The starting design is a 90-residue helical minibinder that sits against ribonuclease HII, an enzyme that cuts the RNA in RNA–DNA hybrids.

Target sequence: MLSLKFSNYAIEVGCDEAGRGCLAGPVTAAAIILPENFNIDSLNDSKQLSEKKRDVLRPTIENLALGFAVTHILNEEIDEINILNASMKAMQESILKLKQKPDFIIIDGNRPLLGKLGIKTLTGYNLKLEEIAFLKSIPNESIIKGDSKYMNIAAASILAKTHRDEYMNKIHEEFPMYNWSKNKGYPTKDHREAIAKYGVTKYHRKSFKLLPEQFVLDL

Starting binder: VDLEYFEEKAYMFEDWLDFAQEMSDDDDDEKEYYELYEEYAVENLAKIEKLIKDPDISEEDKEKLKEIYHQLLEFFIEFIQFRKEKEKKK

Structure prediction before any mutation:
């Protein structure tokens, strides 16, 4: 059984992201606040959920949440600021979009919300000083495998994945030869073969190694 | 030394491991995806190990490279364990 949240504070935000390792599309983060009586049994096994089951859960989570927000950081910005910073920025922006001020924040993973980034770096990718100060004022923890421990992070994981899947399905309609509706932009065989045959698109992360020879010769 | 490059690789490998665990048994790309993961992980571990032994690399950078190496190795071990468990179920 997952715990609802980490802290005893009334307004705790859970955050997660999806799509860090993809060759195409955004990295997507979600931030969510759950009510005290929130309980969805299938979230206790969230890592075992199929894409279809996650899609079924999404509307229930969004309806029951006290608040949530989702942010896509697109492939072009990932190329400019790198995937590490883009993932953290996606989570930071999702928290900033919430209408309720959080008392505490928990994030999936092993990197702190603002941790390794200096003020100069954060302002360099368009966070305002007020936004940085706001985020620094709120106690937060990074929880390794947090989606297996806390229900708010598990719910955020579902939202990040399902919203990102929706984005990938939409761009699949524009360029169906890459099969993004199935591979979600991961470096599967069919995705890599499509890149070799048809080239890169405006949705590909050009800073990433996209072709087999790039994977071998990236030194 | 481009420490950010290797930090990004470790970050991506965690996600690639998670995606591997979500792939269905009837996905034709499963085997090739696992092989790509292993080959790429071994290559990056070898690159970092070579840099750690390089006398021209600062001790500060070597310390950071060792941290990244440990992180990548933990993901790789988890992946190997996952593959072994999946092979037993087949």
């Amino acid at each position: 059984m997952l715990s609802l949240k980490f802290s005893n504070y009334a307004i705790e935000v859970g955050c997660d992201e999806a799509g860090r390792g993809c060759l195409a599309g955004p990295v997507t983060a979600a931030a969510i606040i759950l009510p005290e009586n929130f309980n969805i049994d299938s979230l206790n096994d969230s890592k075992q959920l199929s894409e279809k089951k996650r899609d079924v859960l999404r509307p229930t989570i969004e309806n029951l949440a006290l608040g949530f927000a989702v942010t896509h950081i697109l492939n072009e910005e990932i190329d400019e600021i790198n995937i590490l910073n883009a993932s953290m920025k996606a989570m930071q922006e999702s928290i900033l979009k919430l209408k309720q001020k959080p008392d505490f924040i928990i994030i999936d993973g092993n990197r702190p919300l603002l941790g390794k980034l200096g003020i100069k770096t954060l302002t360099g990718y368009n966070l305002k000083l007020e936004e940085i100060a706001f985020l620094k004022s709120i106690p937060n923890e990074s929880i390794i495998k947090g989606d297996s421990k806390y229900m708010n992070i598990a719910a955020a994981s579902i939202l990040a994945k399902t919203h990102r899947d929706e984005y990938m399905n939409k761009i699949h309609e524009e360029f169906p030869m890459y099969n993004w509706s199935k591979n979600k932009g991961y470096p599967t065989k069919d995705h890599r073969e499509a890149i070799a045959k048809y080239g890169v698109t405006k949705y590909h992360r050009k800073s990433f190694k996209l072709l087999p020879e790039q994977f071998v010769l990236d030194l | 030394v481009d420490l950010e490059y290797f930090e990004e690789k470790a970050y991506m490998f965690e996600d690639w491991l998670d995606f591997a665990q979500e792939m269905s048994d009837d996905d034709d790309d499963e085997k090739e995806y696992y092989e790509l993961y292993e080959e790429y992980a071994v290559e990056n571990l070898a690159k970092i190990e070579k840099l750690i032994k390089d006398p021209d690399i600062s001790e500060e950078d070597k310390e950071k490279l060792k941290e990244i190496y440990h992180q990548l190795l933990e993901f790789f071990i988890e992946f190997i364990q996952f593959r072994k468990e999946k092979e037993k179920k087949k």

The binder's first helix supplies most of the interface. Its Tyr11 lies among the target's Arg20, Ile83 and Leu84, while its Asp15 hydrogen-bonds to the target's Tyr186 and the loop backbone at Arg20 and Gly21. The second helix runs along target residues Pro187 to Asp190, and the third adds a salt bridge to target Lys145.

The structures and binding effects described here, however plausible, are computed rather than measured. Each mutant is built on, and compared with, the best binder so far, called the parent sequence.

Q: Is binding to the target diminished in the Phe19→Tyr/Lys47→Leu mutant?

A: No, it is predicted to be undiminished, though no better, so the parent sequence stays. Binder Tyr19 keeps the ring's contacts with target Tyr186 and Thr188 and adds Asn183. Binder Leu47 reaches the target's Leu219, with no evident benefit.

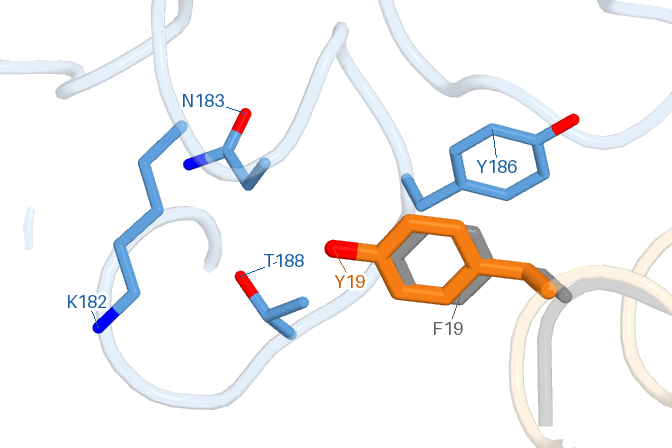
Phe19→Tyr, with the old side chain in gray, the new one in orange, and target residues including Asn183, Tyr186 and Thr188 in blue. Dashes in these pictures mark polar contacts in a single prediction; the discussion ignores those that don't recur across predictions.

Q: So if I introduce Glu7→Asp/Asp15→Asn/Tyr40→Ala/Glu43→Gln, does binding go down?

A: Yes, predicted binding drops sharply. The binder shifts, and its Asn15 keeps the hydrogen bond to target Gly21 but loses those to Arg20 and Tyr186. A neutral amide probably suits this loop less well than a carboxylate, although four simultaneous substitutions leave the blame uncertain.

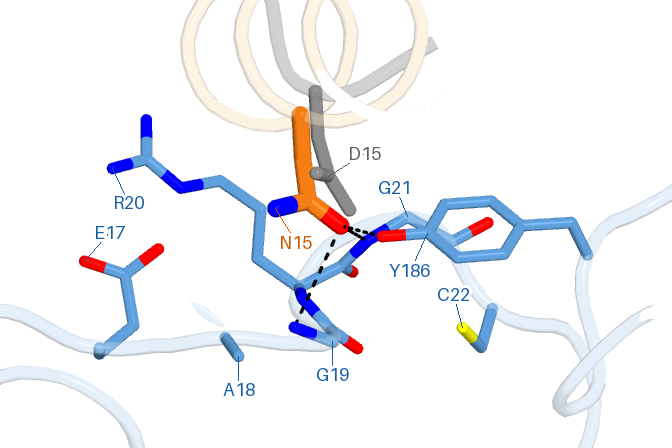
Asp15→Asn beside the target's Arg20, Gly21 and Tyr186.

Q: Does Tyr11→Arg/Tyr33→Arg favour binding or disfavour it?

A: Neither, the prediction suggests. In a shifted pose, binder Arg11 leaves target Ile83 and Leu84 and forms salt bridges with Glu17 and Asp108. The new arginines also sit near the target's own Arg20 and Arg192, so attraction and repulsion may cancel.

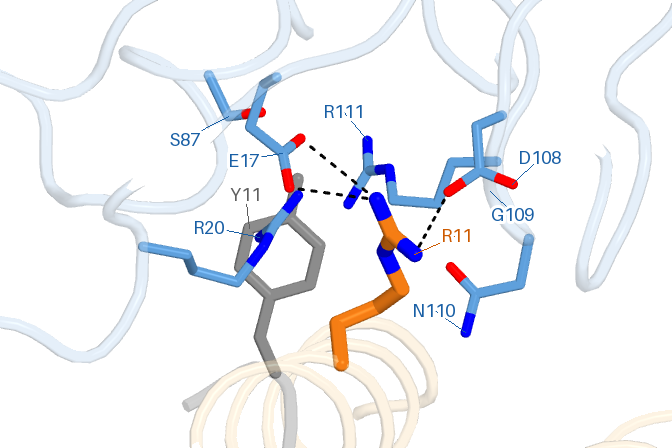
Tyr11→Arg among the target's Glu17, Arg20 and Asp108.

Q: Is binding diminished in the Gln71→Asp/Glu78→Asp mutant?

A: No, it is computed to be about the same. Binder position 71 only grazes target Asn110 either way. The shorter Asp78 gives up the salt bridge to target Lys145, which suggests that this pairing contributes little.

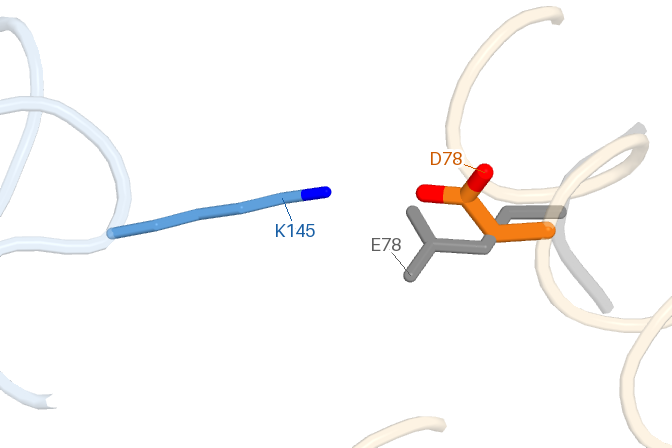
Glu78→Asp with the target's Lys145.

Q: If I introduce Asp27→Glu/Glu32→Arg, does binding go down?

A: Yes, it drops in the model. Binder position 27 loses its salt bridge to target Lys182, and position 32 now offers a positive charge to target Lys189, its former partner. Binder Asp28 takes over that pairing, apparently without making up the difference.

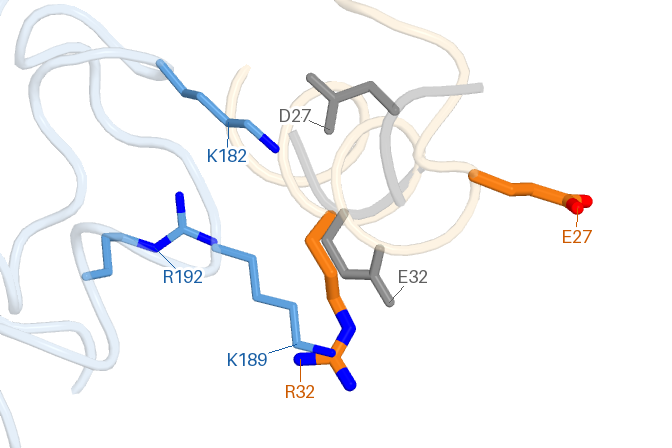
Glu32→Arg and Asp27→Glu with the target's Lys182, Lys189 and Arg192.

Q: Does Asp15→Glu/Asp29→Ser/Tyr40→Leu/Glu43→Leu favour binding or disfavour it?

A: It is predicted to disfavour it. Binder Glu15 still hydrogen-bonds to the target loop, but its extra length brings a negative charge close to target Glu17, a plausible penalty. Binder Ser29 also loses touch with the target, and the first helix lets go of target Asn82.

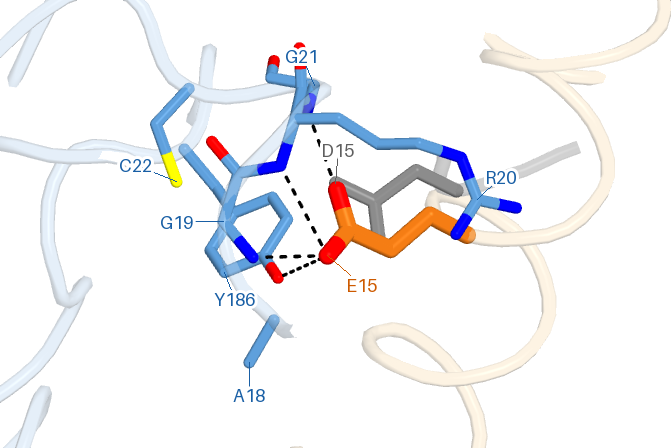
Asp15→Glu beside the target's Gly19, Arg20, Gly21 and Tyr186.

Q: Is binding diminished in the Tyr11→Asn/Asp29→Lys mutant?

A: Yes, modelled binding is diminished. The pose moves, and binder Asn11 trades the ring's broad packing for contact with target Arg20 and a hydrogen bond to Asn110. Binder Lys29 leaves target Thr188 and Lys189 and ends up near Lys182, where like charges may repel. Either substitution could be responsible.

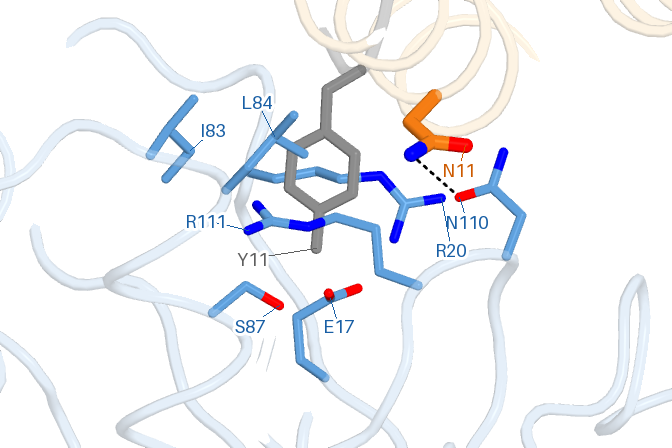
Tyr11→Asn with the target's Arg20, Ile83, Leu84 and Asn110.

Q: So if I introduce Glu4→Gln/Glu22→Tyr, does binding go down?

A: No, it is expected to hold steady. Binder Gln4 preserves the hydrogen bond to target Asn82, which needs no charge. Binder Tyr22 replaces a salt bridge to target Lys161 with packing against that lysine and the target's Lys47, seemingly an even trade.

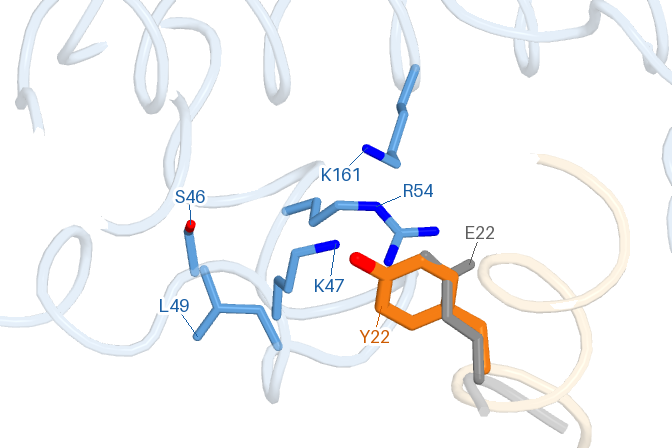
Glu22→Tyr with the target's Lys47, Arg54 and Lys161.

Q: Does Phe19→Tyr/Tyr33→Phe favour binding or disfavour it?

A: It favours it in the prediction, and this mutant becomes the parent sequence. Binder Tyr19 stays against target Tyr186 and Thr188, while Phe33 keeps target Pro187 and releases Thr188. Nearby, binder Glu32 switches from target Lys189 to Arg192, and binder Trp16 reaches target Leu210. Tyr19 brought no gain earlier, which hints that removing the hydroxyl at position 33 matters, but that change is not tested alone.

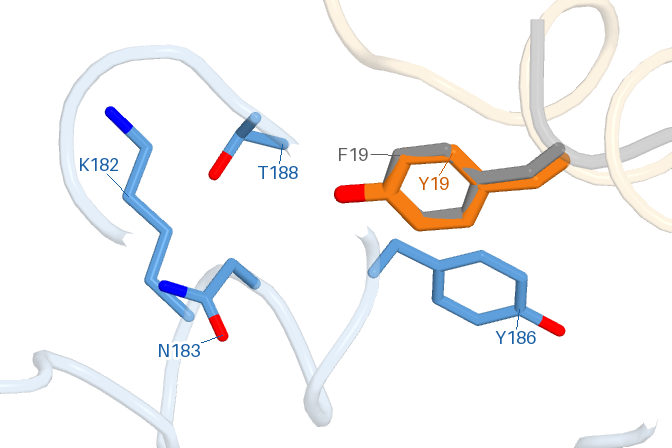
Phe19→Tyr beside the target's Tyr186 and Thr188.

Q: Is binding diminished in the Tyr11→Ala/Glu32→Asp mutant?

A: No; predicted binding is enhanced, and both substitutions are carried forward. Binder Ala11 touches only target Arg20, giving up Leu84, Ser87 and Arg111, while Asp32 retains the salt bridge to target Arg192. The contacts don't readily explain the gain, though binder Asp15 now also meets target Gly19 and may be better seated.

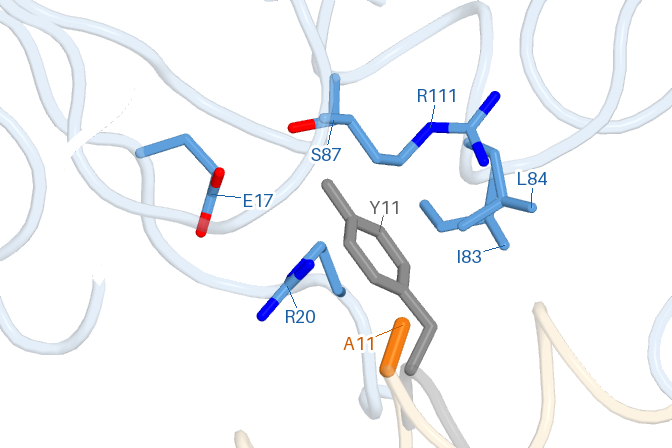
Tyr11→Ala with the target's Arg20, Leu84, Ser87 and Arg111.

Q: If I introduce Phe33→Met/Leu36→Phe, does binding go down?

A: Yes, computed binding drops. Binder Met33 loses the ring's contact with target Pro187 and merely brushes Thr188. The bulkier Phe36 adds target Arg192, but binder Asp27 loses its salt bridge to target Lys182. Aromatic rings stack well on proline, and a flexible methionine may be a poor stand-in.

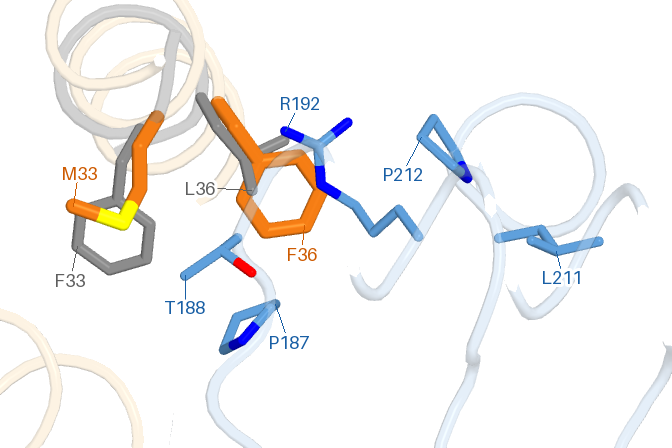
Leu36→Phe and Phe33→Met with the target's Pro187, Thr188, Arg192 and Pro212.

Q: Does Leu36→Met/Glu39→Leu favour binding or disfavour it?

A: Neither, it seems from the model. Binder Met36 still covers target Pro187, exchanging Pro212 for Arg192, and binder position 39 has no lasting target contact before or after. A similarly sized hydrophobic side chain appears acceptable at 36.

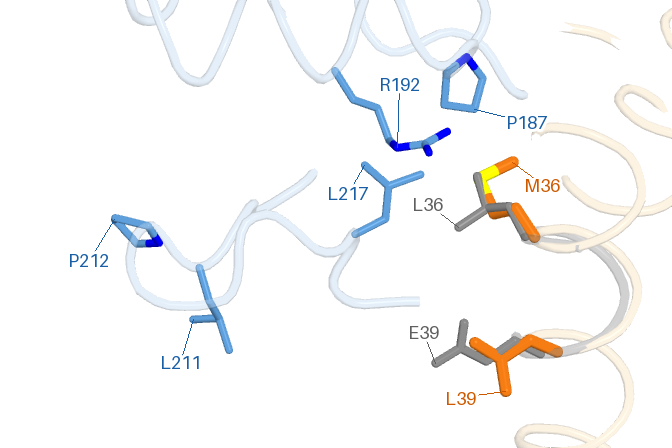
Leu36→Met and Glu39→Leu with the target's Pro187, Arg192 and Pro212.

Q: Is binding diminished in the Glu22→His/Asp29→Ser mutant?

A: No, the prediction is essentially unchanged. Binder His22 swaps salt bridges with target Arg54 and Lys161 for contacts with the target's Lys47 and Gln48. Binder Ser29 comes away from target Thr188, Lys189 and Asp190, perhaps offsetting lost packing by removing repulsion from that aspartate.

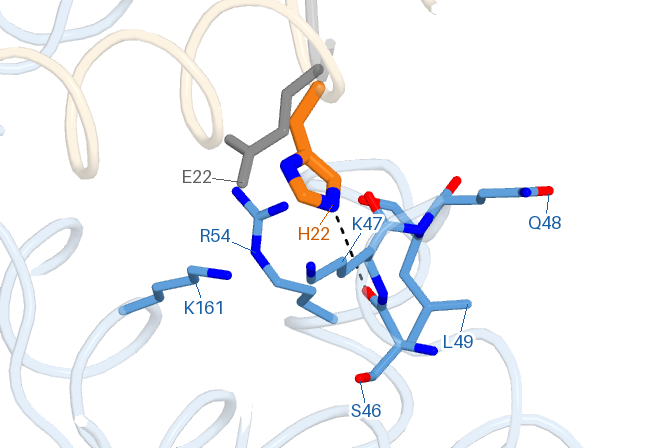
Glu22→His with the target's Lys47, Gln48, Arg54 and Lys161.

Q: So if I introduce Ala11→Gly/Asp15→Gln, does binding go down?

A: Yes, it is predicted to fall steeply. Binder Gln15 finds new hydrogen bonds around target Glu17 but loses Gly21 and Tyr186, so it no longer links the two target loops. Binder Gly11 hardly reaches target Arg20, and glycine may also loosen the helix.

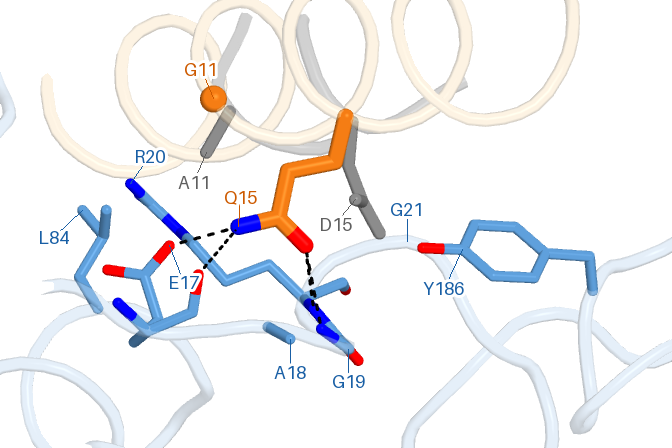
Asp15→Gln and Ala11→Gly with the target's Glu17, Arg20, Gly21 and Tyr186.

Q: Does Leu36→Pro/Glu39→Tyr favour binding or disfavour it?

A: It strongly disfavours it in the model. Binder Pro36 loses the leucine's packing on target Pro187 and Pro212, and binder Asp27 and Asp29 shed contacts too. Proline lacks the backbone hydrogen a helix needs, so distortion probably outweighs Tyr39's new contact with target Leu217.

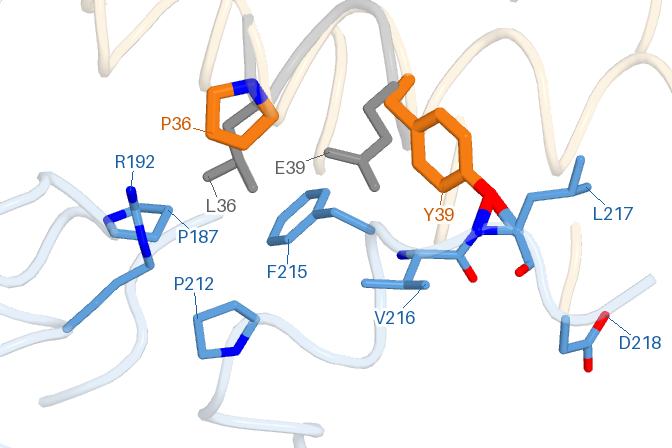
Leu36→Pro and Glu39→Tyr with the target's Pro187, Pro212, Phe215 and Leu217.

Q: Is binding diminished in the Asp15→Leu/Asp27→Thr mutant?

A: Yes, predicted binding is greatly diminished, and the binder cannot be placed reliably enough to read its contacts. Leucine's side chain cannot reproduce Asp15's hydrogen bonds to the target, the likeliest problem, and threonine cannot replace Asp27's salt bridge to target Lys182.

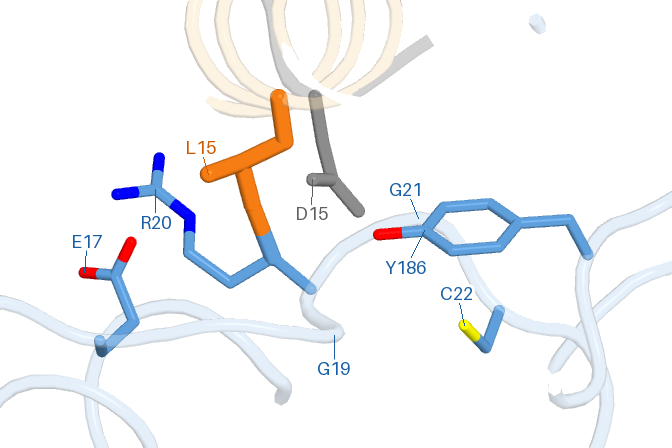
Asp15→Leu with the target's Arg20, Gly21 and Tyr186.

Q: If I introduce Asp25→Tyr/Glu39→Tyr/Tyr40→Phe/Lys66→Arg, does binding go down?

A: No, it is predicted to go up, making this the new parent sequence. Binder loop position 25, previously free of the target, now lays a ring against its Lys182, Thr188 and Asp190 and hydrogen-bonds to Asp190. Binder position 40 moves from target Leu211 to Phe215, while Tyr39 and Arg66 make no consistent contact. The pose shifts and salt bridges to target Lys161 and Lys182 disappear. The new aromatic packing plausibly more than repays them, though no single substitution can claim the gain.

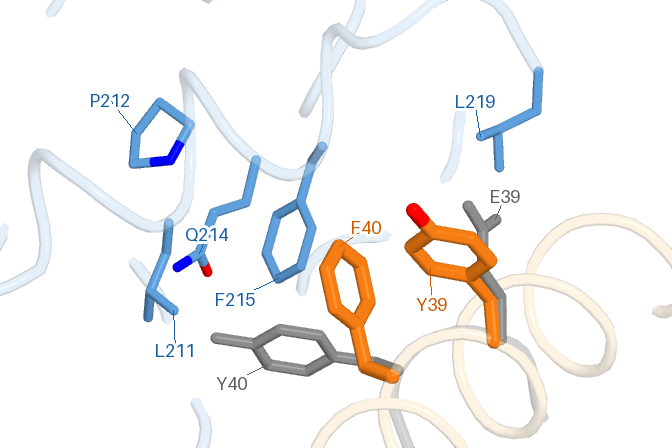
Tyr40→Phe and Glu39→Tyr with the target's Leu211, Pro212 and Phe215.

Q: Does Glu8→Arg/Asp15→Glu/Leu36→Phe/Phe40→Tyr favour binding or disfavour it?

A: It is computed to disfavour it, so the parent sequence stands. Binder Glu15 again approaches the like-charged target Glu17, and binder Tyr40 leaves target Phe215 for Pro212. Binder Arg8 and Phe36 pick up target Asn82 and Arg192 respectively, but these extras apparently fail to compensate.

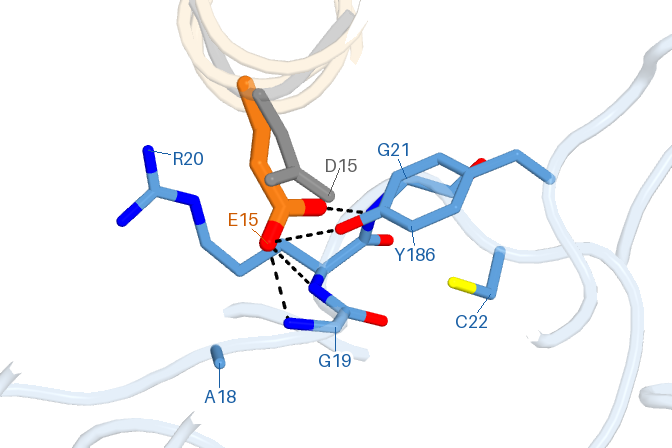
Asp15→Glu with the target's Gly19, Arg20, Gly21 and Tyr186.

The best design overall therefore carries Tyr11→Ala/Phe19→Tyr/Asp25→Tyr/Glu32→Asp/Tyr33→Phe/Glu39→Tyr/Tyr40→Phe/Lys66→Arg. It is predicted to bind far better than the starting design, with a confidently modelled interface.

Final binder: VDLEYFEEKAAMFEDWLDYAQEMSYDDDDEKDFYELYEYFAVENLAKIEKLIKDPDISEEDKEKLREIYHQLLEFFIEFIQFRKEKEKKK

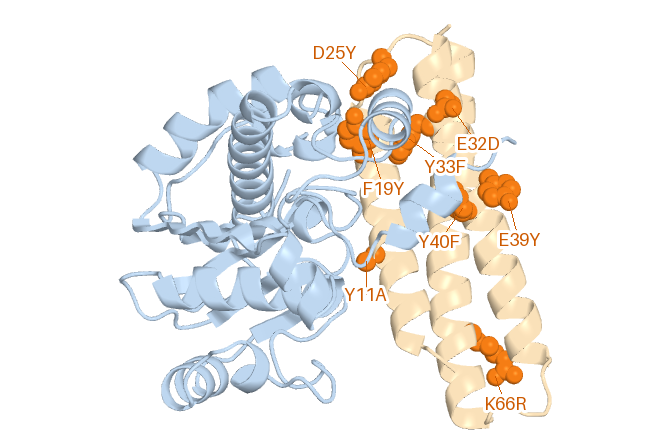
The whole final complex, with the target in pale blue, the binder in pale orange and side chains that differ from the start as orange spheres.

Against this target, the predictions most consistently favour aspartate at binder position 15. Its short, charged side chain links the target's Arg20–Gly21 backbone to Tyr186. Every mutant with asparagine, glutamate, glutamine or leucine there fares worse, although each carries other substitutions too. Binder Met12, Glu14 and Trp16 hold the same loop, and alanine is enough at position 11.

The predictions also favour hydrophobic and aromatic side chains around the target's Tyr186, Pro187, Thr188 and Phe215, supplied by binder Tyr19, Tyr25, Phe33, Leu36 and Phe40. Methionine is tolerated at 36, whereas both mutants with phenylalanine there lose ground. An acid at binder position 32 suits the target's Lys189 and Arg192, while the salt bridges from binder positions 22 and 78 look dispensable.

The models argue against proline in the second helix, positive charges at binder positions 29 and 32, and anything that disturbs the fit of binder Asp15 against the target loop.